The target was the UXT homolog from Cucujiformia, a group of beetles, and the sequence used may represent one domain of the protein. Its binding site was mostly helical, mixing hydrophobic side chains with charged ones, many of them lysine or arginine.

Target sequence: MNVNEVQEKVKEYENFIEDKLKRDLEDIVVILKDKSTKLKDWEEVKTTVKTIRRSKEKNRDMVVKVNIGGGILAQGEISDLEQIYIDVGLGYMLEMNHEEADRYADIRMNLLKKEIAHFRKMAVDVKVNIKLILLALSELQATLTPTNLSTSNK

Starting design, an 86-residue minibinder: MRLAQIIRQAAIELFLELAKEMGLPLAPEIDFDRAVVVVEATPEQQKKLRLIVAILRDDGYNLTVKELGPNKLKITAHAGEGEEDD

This is the structural model for those sequences.
Amino acid sequence: MNVNEVQEKVKEYENFIEDKLKRDLEDIVVILKDKSTKLKDWEEVKTTVKTIRRSKEKNRDMVVKVNIGGGILAQGEISDLEQIYIDVGLGYMLEMNHEEADRYADIRMNLLKKEIAHFRKMAVDVKVNIKLILLALSELQATLTPTNLSTSNK
Amino acid sequence: MRLAQIIRQAAIELFLELAKEMGLPLAPEIDFDRAVVVVEATPEQQKKLRLIVAILRDDGYNLTVKELGPNKLKITAHAGEGEEDD
């Protein structure tokens, strides 16, 4: 294999890493950030529901207004607060009692945790592929200039 | 490999898990390679299945529901938001 053939192969693999694998990794990172934000939003929903429930048990005339990211709006009514409204997607608000809202938040949180785990596993797989290709490139380049590699390992 | 295909298969797995958690006793026909689930469901069960799809769409998955008959649904996961099978 001549120098030009090795350099062409190296360029192809470098382009694959930059144009495909690193792009996939960036996309996964964006997905993970979005899922993590949504998970925190649902944790706040769960905490808010507990606060409203405890306030109702101690002082049933409390009105609580909560603005929660992800389109969740909880509002307590005066005297007999039993229902809140949860955004279930597609612009629909679903009325729930506090127990149903807690269960719904659990369902959404469990779903997001599984999604996060799935995409973290994918990110690891992409990183492993990048590392394997970089090692293969290092071996291929060693056929051109073997002495250069001994100085770069530190 | 195929991020889009993995996302499609994940959507199907999440749909089936959520149906199980909601107590839907379904015997679905599943094609993971095509990211398709065909399920027989009563009208009441169909409402719950559509809620599950809405939840997953809110989480960013591209799912469509097609009625194959009065008690039969086809749920399909697509790559991206611009390519639906309708």

Nothing here was measured: the structures were predicted, and each effect on binding was a computational judgment of the modelled interface.

The binder met the target with two helices. The first ran from Leu3, beside target Ile28 and Met122, to Glu17 and Glu21, which formed salt bridges with target Lys114. The second brought Asp58 and Asp59 up to target Lys35, Lys38 and Arg108, while Tyr61 in the following loop reached target Glu115. Each candidate was made from the best design so far, called the working design, and compared with it.

The first candidate carried Asp59Tyr in the second helix and scored below the starting design. The aspartate had made a salt bridge with target Arg108 and a backbone hydrogen bond with Lys35. With tyrosine there, the binder could not be placed reliably. Losing a negative charge among basic residues was a plausible cause, as was the bulk of the ring.

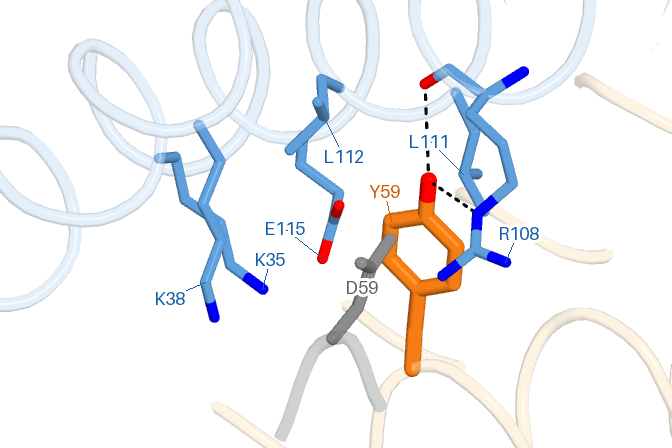
Asp59Tyr, with the old side chain in gray, the new one in orange, and target residues including Lys35, Arg108 and Glu115 in blue. These views use one predicted model apiece and draw its polar contacts as dashes; the text follows the consensus of the predictions, so the two can differ.

Ile7Leu, in the first helix, also scored below the starting design. Ile7 had rested against target Phe119, and the variant had no dependable pose. The two side chains are equally large and similarly hydrophobic but branch at different carbons, so shape may have mattered.

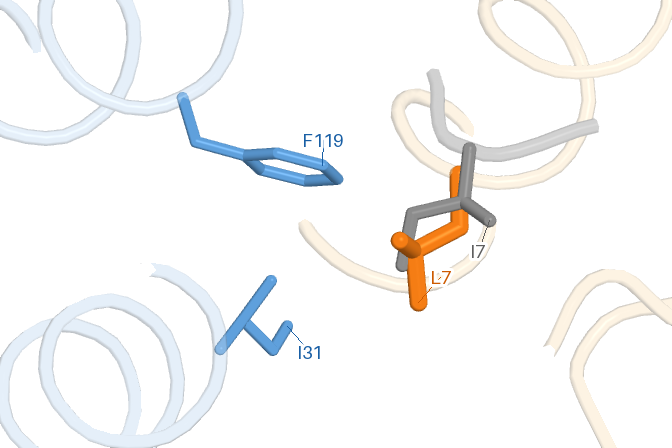
Ile7Leu beside target Ile31 and Phe119.

Further along that helix, Glu17Gln scored about level with the starting design and was not kept. Glutamate had lain against target Lys114 and formed a salt bridge with it, whereas neutral glutamine only grazed the lysine. That bridge appeared dispensable, perhaps because binder Glu21 could pair with the same residue.

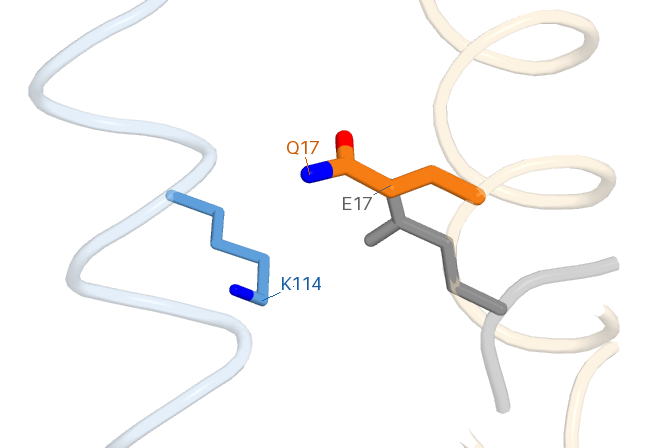
Glu17Gln next to target Lys114.

Asp58Ser, in the second helix, scored above the starting design and became the working design. Aspartate had touched target Gly89, with a backbone hydrogen bond to Lys38 and a salt bridge to Arg108. Serine instead made a backbone hydrogen bond to Arg108.

The first helix changed contacts too. Binder Ala10 reached target Phe119, Glu13 hydrogen-bonded to target His118 and Leu14 met target Lys114, while Leu3 left target Ile28 and Ile7 left target Phe119. A small neutral residue may have let the whole binder settle differently, outweighing the lost salt bridge.

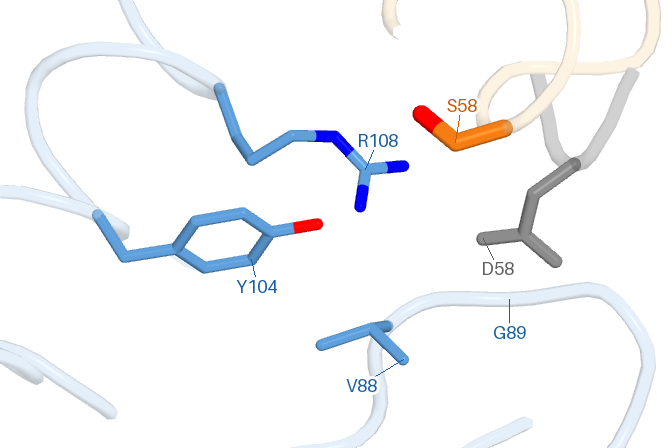
Asp58Ser with target Val88, Gly89, Tyr104 and Arg108.

The next candidate, Leu3Ala, scored below this new working design. Near the beginning of the first helix, leucine had contacted target Asp27 and Ile31. Alanine kept Asp27 alone, suggesting that its methyl group was too short to cover the hydrophobic surface nearby.

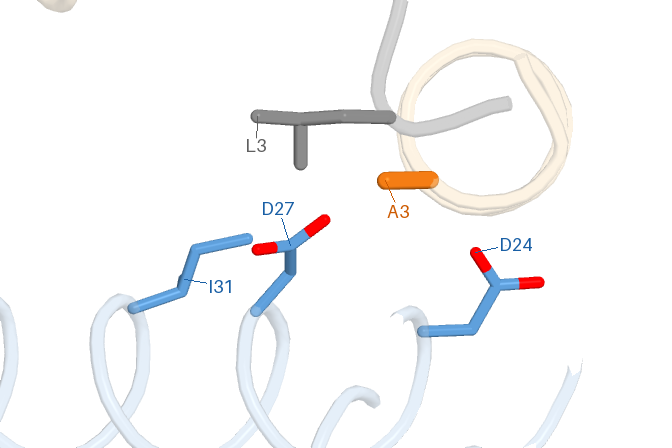
Leu3Ala facing target Asp24, Asp27 and Ile31.

Arg2Gln and Ser58Tyr together scored below the working design. Arg2, in the binder's opening loop, had sat against the similarly charged target Lys20, and Ser58 had bonded to target Arg108. No trustworthy arrangement emerged for the pair. Crowding by tyrosine might have outweighed any relief of charge repulsion, but the two effects could not be separated.

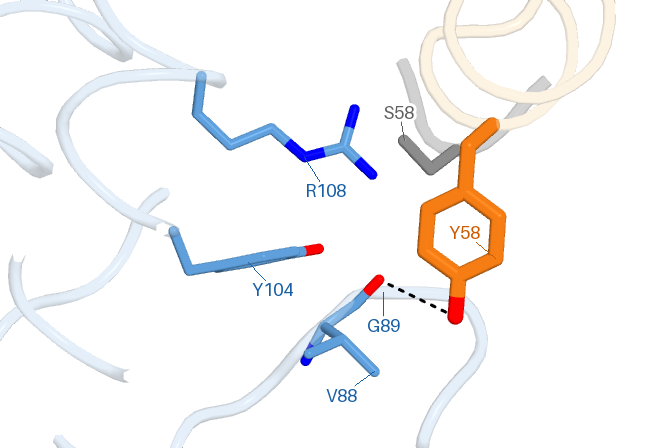
Ser58Tyr among target Val88, Gly89, Tyr104 and Arg108.

Combining Ser58Asp with Asp59Leu gave a candidate that scored far below the working design. Asp59 had been bridging to target Lys35 and Arg108 and touching Leu111. The variant's position on the target was uncertain, but leucine cannot form salt bridges, and restoring Asp58 undid the earlier gain. Moving the negative charge back one position apparently did not compensate.

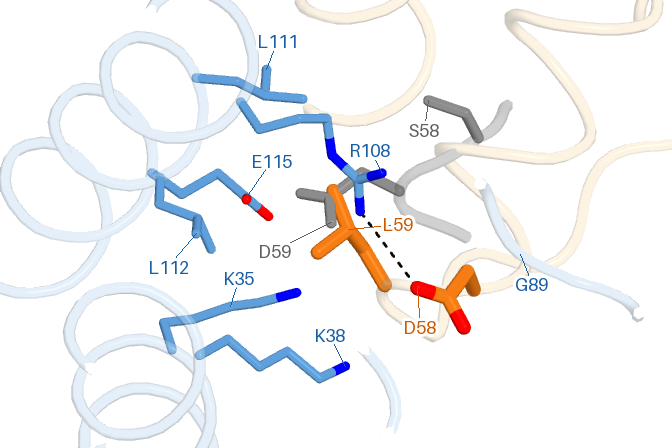
Ser58Asp and Asp59Leu near target Lys35, Lys38, Gly89 and Arg108.

Glu17His with Tyr61Phe likewise scored far below the working design. The substitutions removed the charge that paired with target Lys114 and the hydroxyl suited to hydrogen bonding with target Glu115. Both ends of that polar pattern may have suffered, although the modelled complex was too uncertain to show what replaced the old contacts.

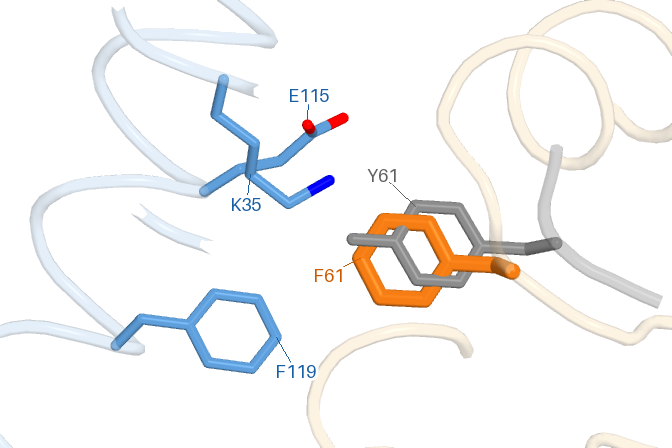
Tyr61Phe with target Lys35, Glu115 and Phe119.

Asp59Glu, which lengthened the side chain by one carbon, scored below the working design. Glutamate preserved the salt bridges to target Lys35 and Arg108 and the contact with Leu111, and it added packing against Leu112 and Glu115. Like aspartate, it lay close to the negative charge of Glu115. These contacts did not readily explain the drop.

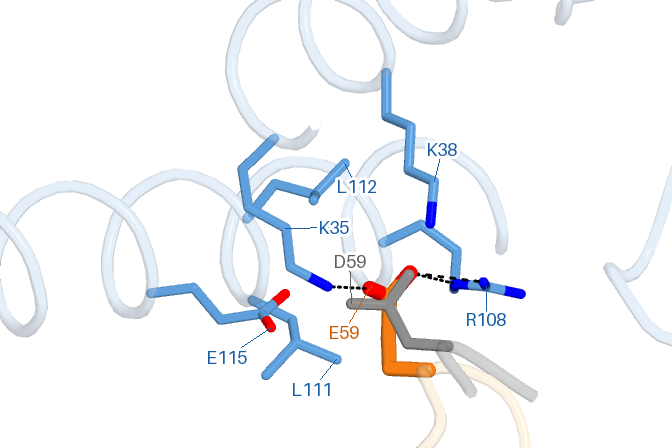
Asp59Glu amid target Lys35, Arg108, Leu111, Leu112 and Glu115.

A candidate carrying Met1Leu and Leu14Lys scored far below the working design. Met1 had no consistent contact with the target, while Leu14, in the first helix, had nestled against target Lys114 and Glu115. Putting a positive charge into that packed spot beside another lysine seemed the likelier problem, though there was neither a reliable pose nor a single substitution to confirm it.

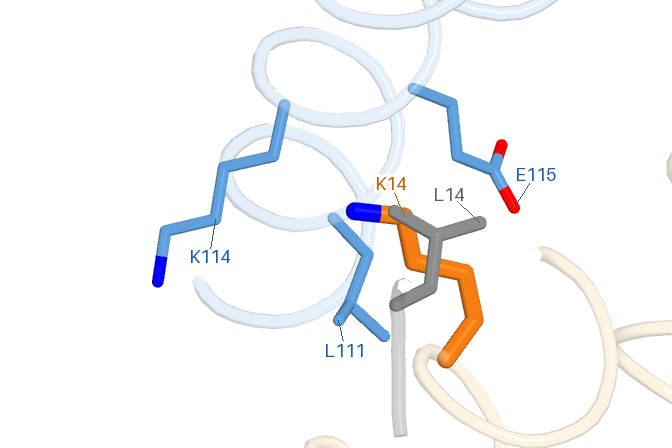
Leu14Lys opposite target Leu111, Lys114 and Glu115.

On its own, Tyr61Phe scored below the working design. The ring still lay against target Glu115 and now touched Phe119, but the hydrogen bond to Glu115 was gone. Contacts elsewhere were traded: binder Ile7 regained target Phe119 as Ala10 lost it, for example, and Asp59 lost target Leu111. The tyrosine hydroxyl appeared to be worth more than the new aromatic contact.

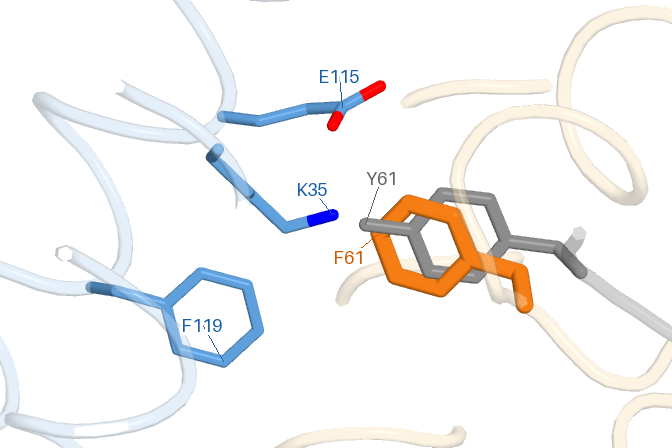
Tyr61Phe alongside target Lys35, Glu115 and Phe119.

Glu13Leu plus Asp59Lys scored far below the working design, and no convincing placement was found. Leucine could not reproduce the hydrogen bond from Glu13 to target His118. Lysine reversed the charge that had paired with target Lys35 and Arg108, which probably introduced repulsion, but either substitution could have contributed.

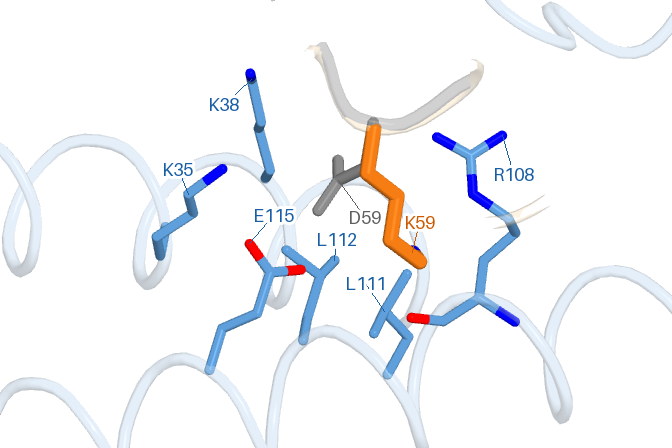
Asp59Lys, with the variant laid onto the earlier design's pose, near target Lys35, Lys38, Arg108 and Glu115.

Leu3His scored below the working design. Histidine stayed against target Asp27 and added a backbone hydrogen bond to it, but lost leucine's contact with Ile31. As with alanine, giving up hydrophobic packing seemed to be the cost.

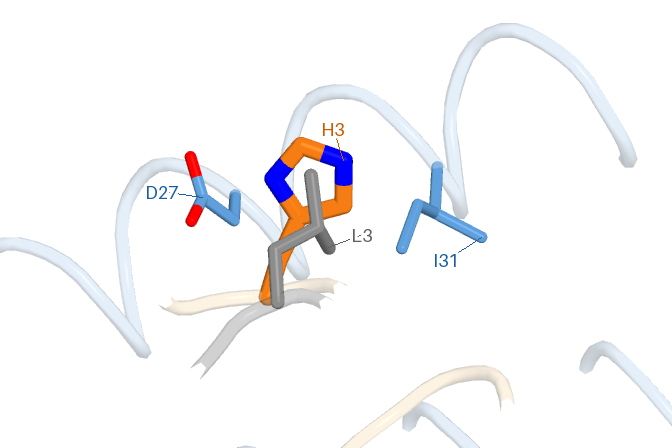
Leu3His beside target Asp27 and Ile31.

Ile6Leu paired with Asp59Glu scored far above the working design, and both were carried forward. In the first helix, Ile6 had touched target Phe119 and Met122, whereas Leu6 touched only Met122. Binder Ile7 took up Phe119 as Ala10 released it, Leu3 exchanged target Asp27 for Asp24 and Ile28, and Glu17 lost its salt bridge to target Lys114.

Glu59 kept the bridges to target Lys35 and Arg108, adding another to Lys38 and a backbone hydrogen bond to Lys35. Its packing moved from target Leu111 to Leu112 and Glu115. Since Asp59Glu alone had scored below the same working design, Leu6 made the difference in this setting, possibly by reseating the first helix. Whether it would have helped without Glu59 was not tested.

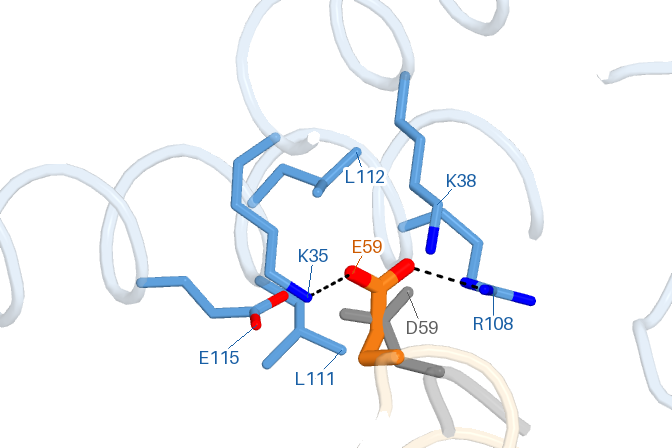
Asp59Glu surrounded by target Lys35, Lys38, Arg108, Leu112 and Glu115.

Ala10Tyr, midway along the first helix, scored above the updated working design and was retained. Alanine had only brushed target His118 and Met122. Tyrosine spread across target Glu115, His118 and Phe119 and hydrogen-bonded to the backbone of Lys114. Binder Glu17 recovered its salt bridge and Leu3 regained target Asp27, while Leu14 lost target His118. The ring seemed to fill space that alanine had left empty, with a polar partner within reach.

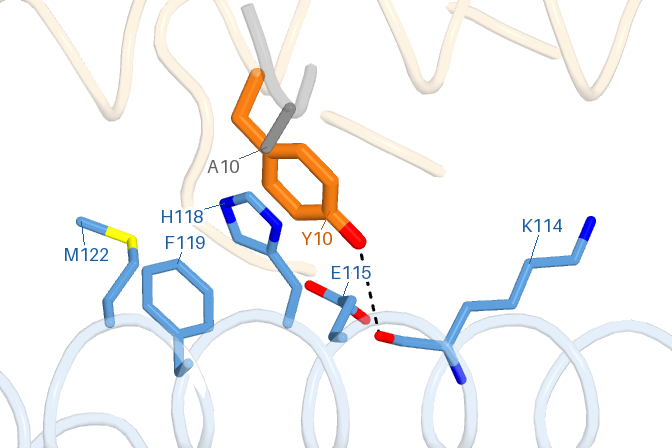
Ala10Tyr with target Lys114, Glu115, His118, Phe119 and Met122.

With Arg2Trp and Glu59Trp, the next candidate scored far below the working design. Arg2 had made only glancing contact with target Lys20, but Glu59 had bridged to Lys35 and Arg108 while lying against Leu111, Leu112 and Glu115. The variant's binding geometry remained unresolved. Replacing that well-connected acid with a large neutral ring was the more obvious suspect, though its effect was not isolated.

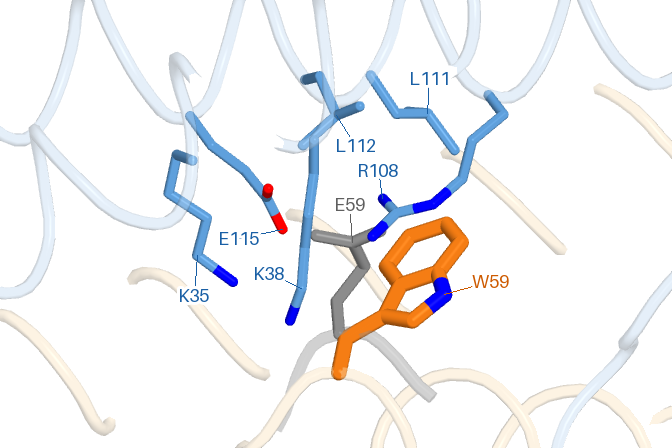
Glu59Trp near target Lys35, Arg108, Leu111, Leu112 and Glu115.

Leu3Lys scored far below the working design. Leucine had covered target Asp24, Asp27 and Ile28. Lysine formed salt bridges with both aspartates but gave up Ile28, and further away binder Leu14 lost target Glu115 and Glu59 lost target Leu111. Every replacement at position 3 had shed a contact with a target isoleucine, suggesting that hydrophobic fit mattered more here than complementary charge.

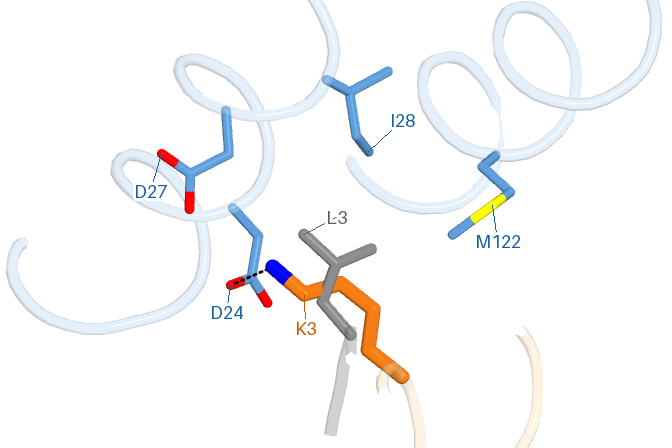
Leu3Lys facing target Asp24, Asp27, Ile28 and Met122.

The best design overall carried Ile6Leu, Ala10Tyr, Asp58Ser and Asp59Glu. It scored far above the start for predicted binding, and its interface was modelled with confidence.

Final sequence: MRLAQLIRQYAIELFLELAKEMGLPLAPEIDFDRAVVVVEATPEQQKKLRLIVAILRSEGYNLTVKELGPNKLKITAHAGEGEEDD

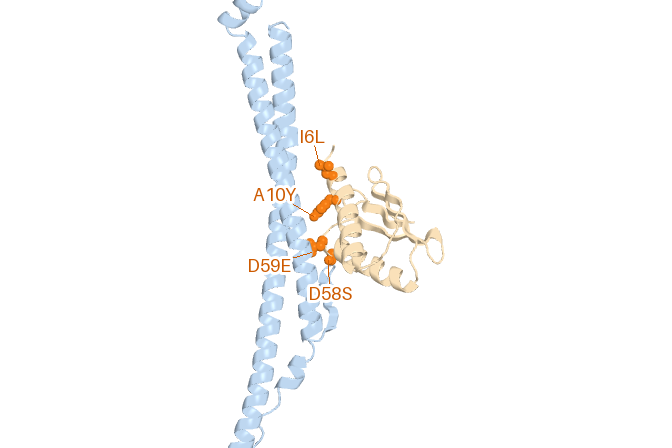
The whole final complex, with the target in pale blue, the binder in pale orange and the side chains that differ from the start as orange spheres.

Taken together, the predictions favored a first helix with a largely hydrophobic face. That meant leucine at binder position 3 against target Ile28, Leu6 against target Met122, Ile7 against target Phe119, and Leu14 and Leu18 against target Leu111. Position 10 did better with tyrosine, which supplied both broad packing and a hydrogen bond. Binder Glu17 and Glu21 paired with target Lys114, although glutamine was tolerated at 17.

On the second helix, binder Ile55 lay against target Tyr104 and Arg108, Leu56 against target Leu111 and Arg57 against target Leu90, though none of these was varied. The predictions preferred a small serine at 58 and an acid at 59 facing target Lys35 and Arg108, with glutamate coming out ahead only alongside Leu6. In the following loop, they favored tyrosine at 61 for its hydrogen bond to target Glu115.

The changes to avoid, by these predictions, were a small or polar residue at binder position 3, leucine at 7 and loss of the hydroxyl at 61. Every candidate without an acid at 59 also fell behind. Lysine at 14 and tyrosine at 58 looked unfavorable too, although each was seen only together with another substitution.